# Substitutions in a minibinder against a bacterial DUF1684 domain-containing protein

Target sequence: MRDLTLPRVASLHYFPTNSDWIIRARWQALPSPLQQPVDQKGGTTTTVTLTHTAHFTHAGHAVALLATHWKGGKPMFVIRDQTSGRETYAASRFLIGEDASDAEITLDFNRAFTPPCGFTDFAICPLPPRDNILPFRIEAGERLTAII

Starting binder: SEKELYELLKELFYEALDFFDIEVLKKTENSISIKGKNGKQKTYKGFDEAYNKFSFLVLQYAFIQQ

The two are predicted to dock like this:
């Protein structure tokens, strides 16, 4: 029998779900793909092909998130905000965009999550590009996890 | 059943590692060898030991898939 349920069981911590952080953003295809540099935790830099940006306004800020990564055919955004290093993992959080059409994409920040680097030494994680470093608090999604 | 749950946990474990780009190099009845993109490698003495190391990632992956 397995011992998975004894003292090594952990819980994930999230902000309370807030429907105001479910955003239907404008989904913009670039005229042509661009080569976008992405810094990685640990000091290396890689290059990704950028094809789309997601746009919304929050608290008077015009935001244009770069979709630097893709998981399962969905864009994944590497972001940092004013909770980073406080309530949330310092380097970044990841957000997978959902329900993309030609014109719009859903950004549900309640589903933002800690990169694997926040949990394991086996990962190299991308850092957010400058455009994805936001000057406001995103009080939604995963917070720093404590072991119970 | 416990056996069915355990096999589901194994499937979820491998899916989570794949999702997070953590490579399974080799698995046998008594060992699992794992490599990260940073080149870090470790061999665990069975599924239970490996699962306990990565349990936060497995749980997080399950939440992402909801």
């Amino acid at each position: 029998m397995r011992d998975l349920t004894l003292p090594r069981v952990a819980s994930l911590h999230y902000f309370p779900t807030n429907s105001d952080w479910i955003i239907r953003a404008r989904w913009q295809a670039l005229p042509s793909p661009l080569q976008q540099p992405v810094d990685q935790k640990g000091g290396t830099t890689t290059t990704v092909t950028l094809t789309h940006t997601a746009h919304f306004t929050h608290a008077g800020h015009a935001v244009a998130l770069l979709a630097t990564h893709w998981k399962g055919g969905k864009p994944m955004f590497v972001i940092r905000d004013q909770t980073s290093g406080r309530e949330t993992y310092a380097a970044s959080r990841f957000l997978i965009g959902e329900d993309a059409s030609d014109a719009e994409i859903t950004l549900d920040f309640n589903r933002a999550f800690t990169p694997p680097c926040g949990f394991t030494d086996f990962a190299i994680c991308p850092l957010p590009p400058r455009d994805n470093i936001l000057p406001f608090r995103i009080e939604a999604g995963e917070r720093l996890t404590a072991i119970i | 059943s416990e056996k069915e749950l355990y096999e589901l946990l194994k499937e979820l474990f491998y899916e989570a590692l794949d999702f997070f780009d953590i490579e399974v190099l080799k698995k046998t009845e008594n060992s699992i060898s794992i490599k990260g993109k940073n080149g870090k490698q470790k061999t665990y003495k069975g599924f239970d030991e490996a699962y306990n190391k990565f349990s936060f990632l497995v749980l997080q992956y399950a939440f992402i898939q909801q």

All structures and effects on binding described here were predicted by computation, not measured.

## Design 1

Four binder substitutions, phenylalanine 19 to methionine, glutamine 41 to methionine, tyrosine 51 to phenylalanine and leucine 59 to arginine, were together predicted to be damaging. In helix 2, Arg59 traded packing on target Ser11 and Leu12 for a hydrogen bond to Tyr14 and a salt bridge with Glu142. In helix 1, Met19 lost the ring's packing on target Lys71 and Ile96, and the pose shifted. The new polar contacts apparently did not compensate, and the starting binder remained the parent.

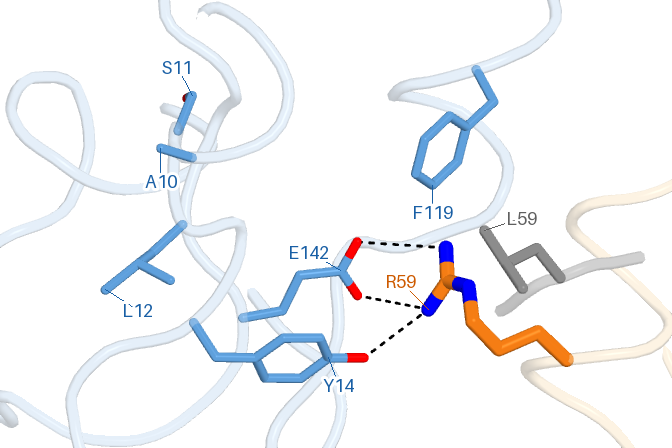
Leucine 59 to arginine near target Leu12, Tyr14 and Glu142, with the old side chain gray, the new one orange and target residues blue. Only one of the repeated predictions is pictured each time, with dashes for its possible hydrogen bonds; some don't hold up in repeat predictions, and the text doesn't count them.

## Design 2

Changing glutamate 2 to isoleucine, phenylalanine 47 to glutamine, asparagine 52 to lysine and phenylalanine 54 to tryptophan ranked worse than the parent. The larger Trp54, in helix 2, reached target Thr120 as well as Phe122, but the other three new residues made no lasting contact. The binder shifted, and its Ile22 left Phe122. No single substitution could be blamed.

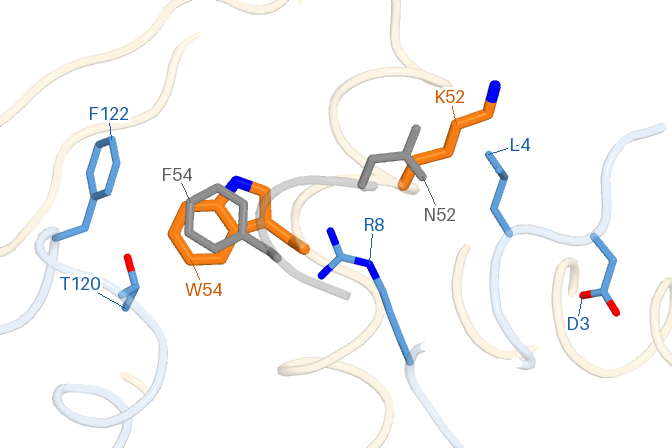
Phenylalanine 54 to tryptophan and asparagine 52 to lysine, with target Arg8, Thr120 and Phe122.

## Design 3

Asparagine 38 to valine, in a binder loop, was computed to be unfavorable. Asn38 had hydrogen-bonded to the backbone of target Asp121 and packed against Phe122 and Ile124. Valine, whose side chain cannot form hydrogen bonds, kept only the Ile124 contact.

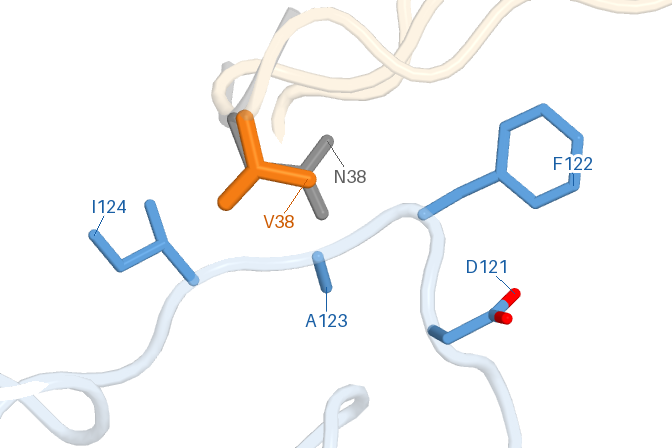
Asparagine 38 to valine beside target Asp121, Phe122 and Ile124.

## Design 4

In the same loop, lysine 37 to glutamate was predicted to diminish binding. Glu37 still lay against target Ile124 and added hydrogen bonds to the backbones of Phe122 and Ile124, so the contacts did not explain the result.

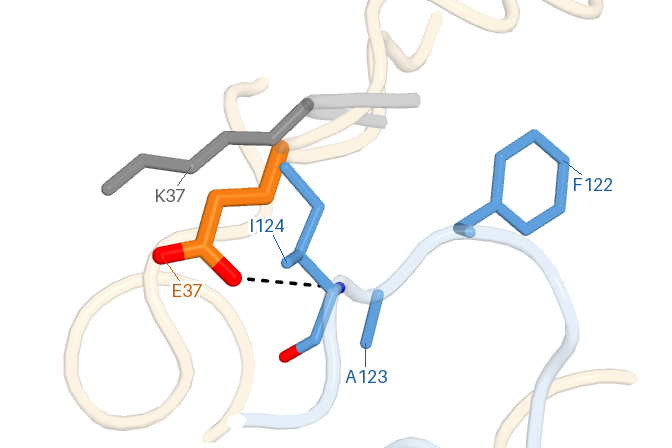
Lysine 37 to glutamate beside target Phe122 and Ile124.

## Design 5

Asparagine 38 to alanine ranked worse than the parent. Alanine only grazed target Ile124 and, like valine, lost both the Asp121 hydrogen bond and the Phe122 contact. The shared losses suggested that asparagine's amide anchored this loop to the target.

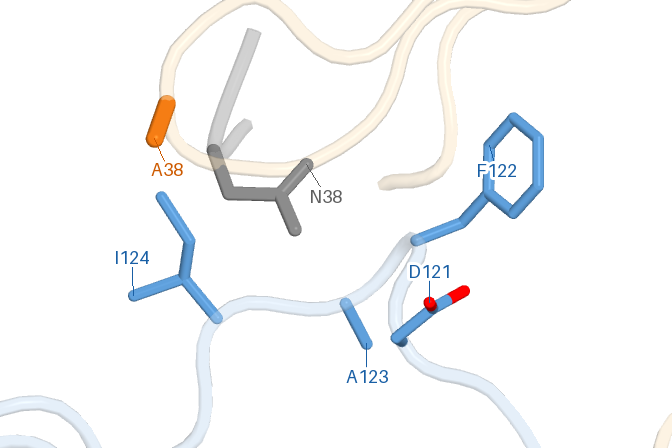
Asparagine 38 to alanine beside target Asp121, Phe122 and Ile124.

## Design 6

Lysine 37 to isoleucine was predicted to destabilize the complex. Ile37 preserved the packing on target Ile124 and gained a backbone hydrogen bond with Phe122. Both an acidic and a hydrophobic replacement had now fallen short of lysine, for no reason evident in the contacts.

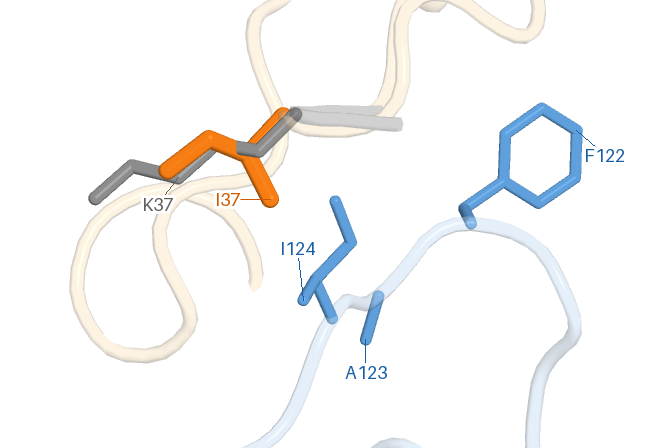
Lysine 37 to isoleucine beside target Phe122 and Ile124.

## Design 7

Combining tyrosine 6 to glutamate, phenylalanine 20 to serine, phenylalanine 54 to lysine and phenylalanine 63 to lysine was predicted to be severely damaging. In the parent, these helical aromatic residues had rested on target Arg2, Pro116, Phe122 and Leu12, respectively. The variant could not be placed reliably on the target, plausibly because so much nonpolar surface had been removed at once.

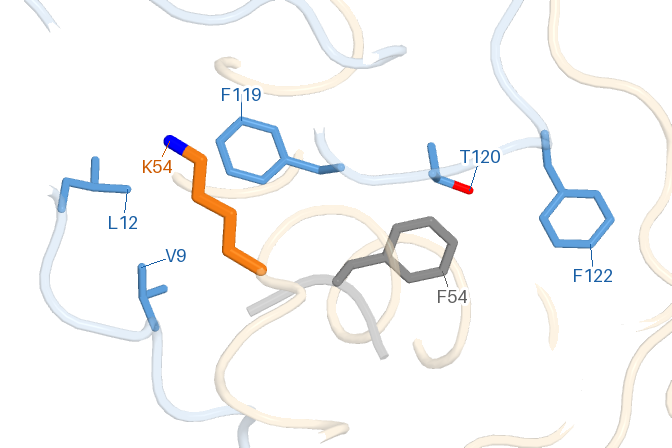
Phenylalanine 54 to lysine, with target Phe119, Thr120 and Phe122.

## Design 8

Four substitutions in helix 2, aspartate 48 to asparagine, tyrosine 51 to phenylalanine, phenylalanine 56 to lysine and leucine 59 to alanine, were jointly predicted to be advantageous. Asp48 had formed a salt bridge with target Arg2 but lay near the like-charged Asp3. Neutral Asn48 instead hydrogen-bonded to the Thr5 backbone and packed on Pro7, as did Phe51.

Lys56 kept contact with target Ala10 and Phe119 and exchanged Thr145 and Ile147 for Leu12, which Ala59 still touched. Elsewhere, binder Leu9 and Phe47 reached Pro7, and Asn52 bonded to the target's Arg8 backbone. A closer fit to this target loop may have explained the gain, although no substitution was isolated. This design became the parent.

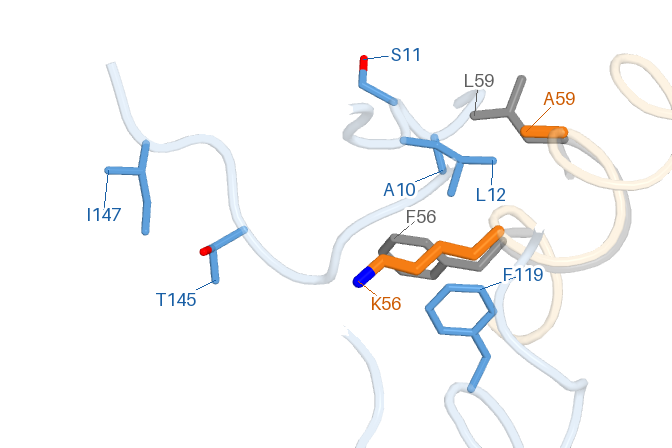
Phenylalanine 56 to lysine and leucine 59 to alanine, with target Ala10, Leu12 and Phe119.

## Design 9

Glutamine 60 to proline, in helix 2, ranked far worse than the new parent. Pro60 still touched target Phe113 but lost glutamine's Leu12 contact and its hydrogen bonds to Glu142 and the Thr114 backbone. Proline lacks a backbone amide hydrogen and probably distorted the helix, since binder Asn48 and Asn52 also lost their bonds to the target.

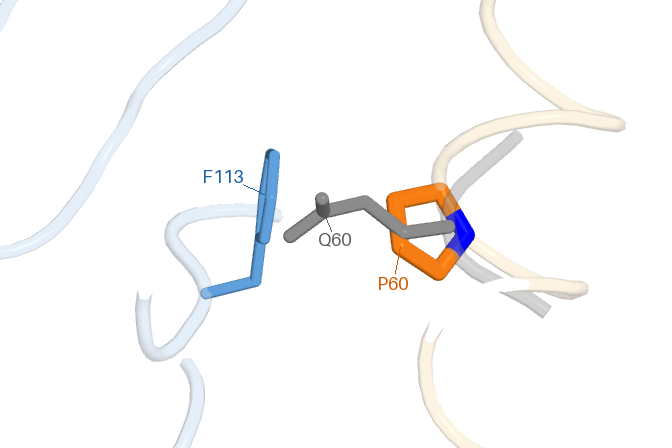
Glutamine 60 to proline near target Phe113, with the old binder laid onto the new pose.

## Design 10

Together, phenylalanine 19 to glutamine, lysine 37 to tyrosine, isoleucine 64 to alanine and glutamine 66 to arginine were computed to be strongly unfavorable. Gln19 and Ala64 kept their backbone hydrogen bonds but no longer packed on target Lys71 and Phe113, respectively. Tyr37 gained contacts with target Phe122 and Ile124, while Arg66 only brushed Arg111. Lost hydrophobic packing was a plausible, unproven cause.

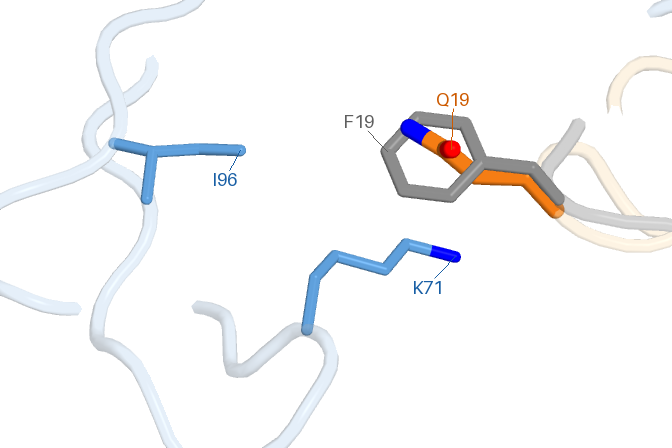
Phenylalanine 19 to glutamine beside target Lys71 and Ile96.

## Design 11

Asparagine 30 to glutamate was predicted to be tolerated, ranking level with the parent, which was retained. Neither residue at this loop position made lasting contact with the target, so the added charge probably faced solvent.

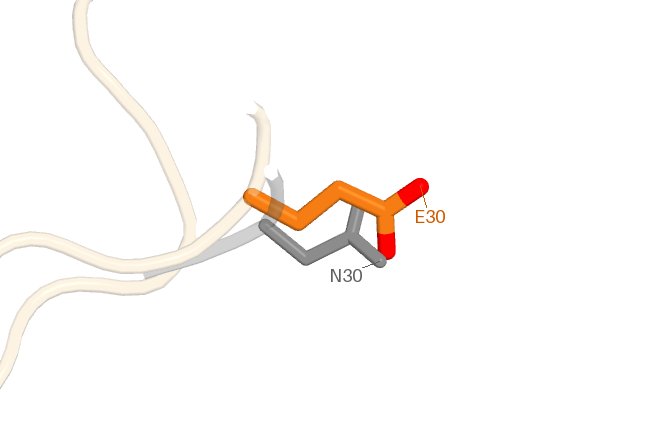
Asparagine 30 to glutamate, with no target residue close enough to be drawn.

## Design 12

Glutamine 41 to tryptophan, in strand 3, was predicted to diminish binding sharply. Gln41 had only grazed target Phe122, and Trp41 found no steady partner. However, binder Asn38 lost its Asp121 hydrogen bond and Phe122 packing, suggesting that the bulky ring acted indirectly by rearranging the neighboring loop.

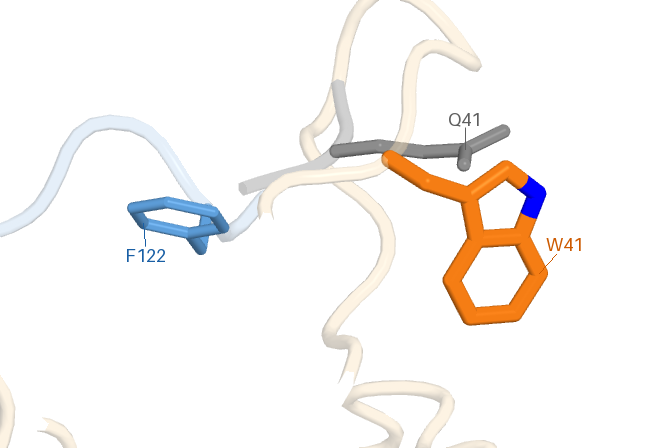
Glutamine 41 to tryptophan near target Phe122.

## Design 13

The combination of leucine 5 to methionine, phenylalanine 20 to arginine, asparagine 52 to glutamine and alanine 59 to lysine ranked worse than the parent. Met5 packed on target Leu6, Arg20 stayed on Pro116, Gln52 kept the Arg8 backbone bond, and Lys59 touched Val9 as well as Leu12. The contacts showed no loss, though placing charges against nonpolar residues may have been costly.

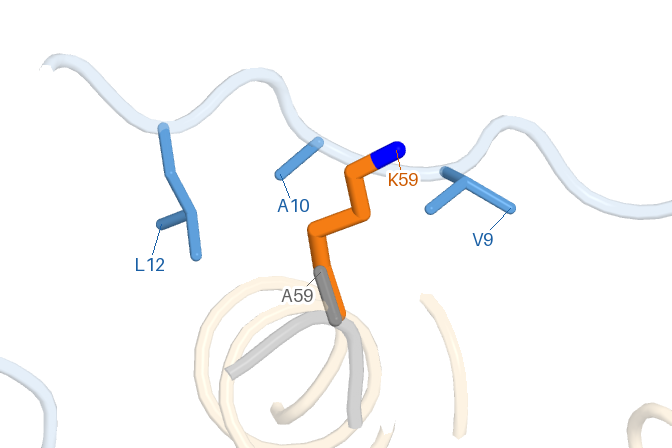
Alanine 59 to lysine beside target Val9, Ala10 and Leu12.

## Design 14

Leucine 5 to isoleucine, in helix 1, left predicted binding essentially unchanged and was not adopted. Isoleucine packed against target Leu6, which leucine had only skimmed, but this contact evidently counted for little.

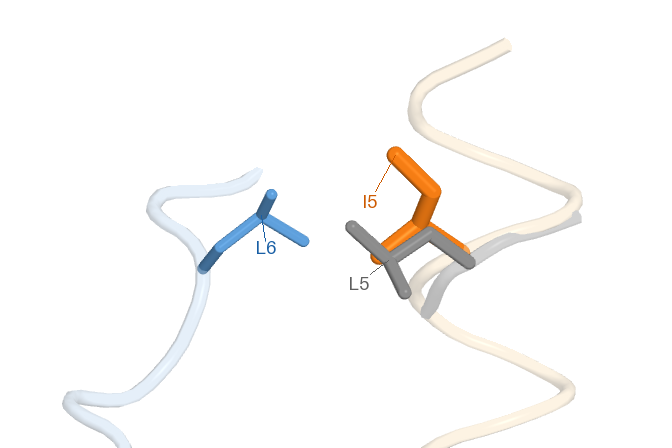
Leucine 5 to isoleucine beside target Leu6.

## Design 15

Leucine 5 to methionine, now alone, was predicted to be tolerated without benefit, and the parent stood. Met5 also packed on target Leu6, so all three hydrophobic side chains served about equally. The decline in design 13 therefore probably came from its other substitutions.

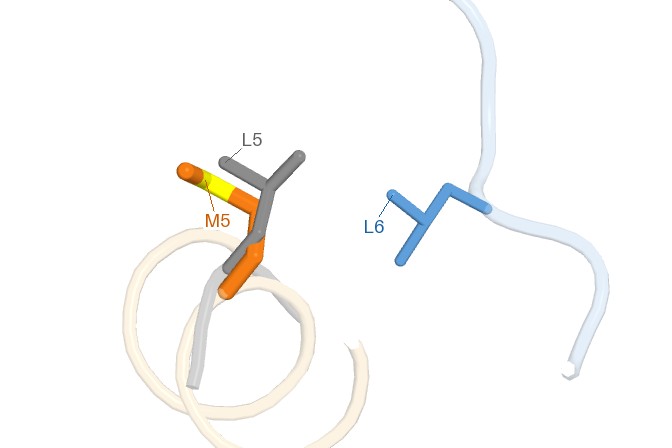
Leucine 5 to methionine beside target Leu6.

## Design 16

Glutamine 60 to threonine was predicted to boost binding. The shorter Thr60 retained the packing on target Phe113 and the hydrogen bond to Glu142, while giving up Leu12 and the Thr114 backbone bond. Elsewhere, binder Leu9 reached target Val9 and Gln66 bonded to the Arg111 backbone, although Leu57 left Thr120. Unlike proline, threonine offered a hydrogen-bond donor, and its compactness may have let the helix settle better. This design became the parent.

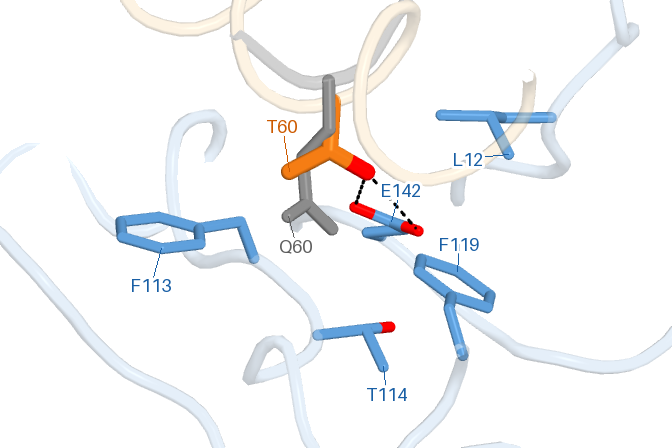
Glutamine 60 to threonine among target Leu12, Phe113, Thr114 and Glu142.

## Design 17

Lysine 10 to glutamate, in helix 1, ranked about the same as the parent and was not kept. Neither side chain engaged the target steadily. Binder Leu9 and Phe47 lost their contacts with target Val9 and Pro7, respectively, at no evident cost.

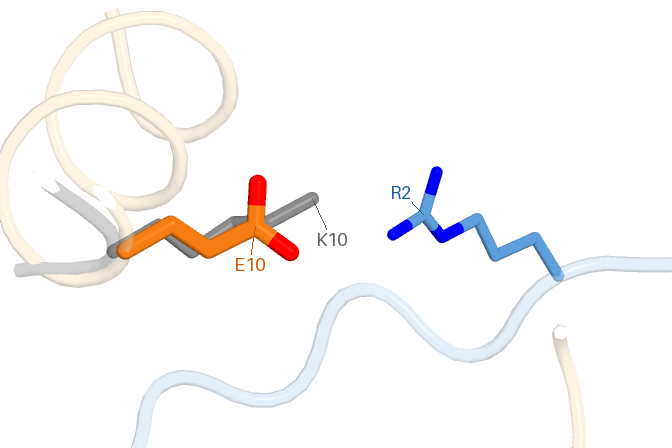
Lysine 10 to glutamate, with target Arg2.

## What the predictions favor

Design 16 was the best overall, ranking far above the starting binder with a confidently predicted interface. It carried Asn48, Phe51, Lys56, Ala59 and Thr60.

Final binder: SEKELYELLKELFYEALDFFDIEVLKKTENSISIKGKNGKQKTYKGFNEAFNKFSKLVATYAFIQQ

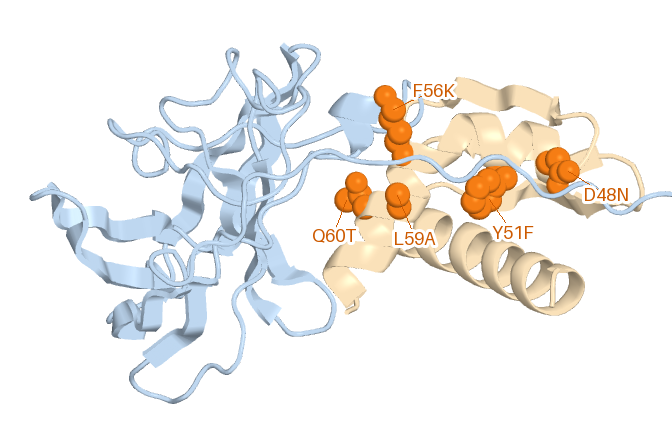
The final complex, with the target pale blue, the binder pale orange and side chains that differ from the start as orange spheres.

The predictions favored hydrophobic cover for the target's loops and short helical segments. Binder Tyr6, Leu9, Phe47 and Phe51 met target Pro7, while Ile22, Ile34 and Phe54 gathered around Phe122. Binder Phe20, Leu57 and Ile64 covered target Phe113 and Pro116, and Phe19 lay on Lys71.

Among the binder's polar positions, single substitutions supported asparagine at 38, bonded to the target's Asp121 backbone, threonine at 60, bonded to Glu142, and, without clear explanation, lysine at 37. Asn48, Phe51, Lys56 and Ala59 were favored only as a group. Positions 5, 10 and 30 accepted the alternatives tried.

The predictions argued against proline at 60, tryptophan at 41 and valine or alanine at 38. On weaker evidence from combined substitutions, they also disfavored long basic residues at 59 and replacing several contacting aromatic residues with polar ones.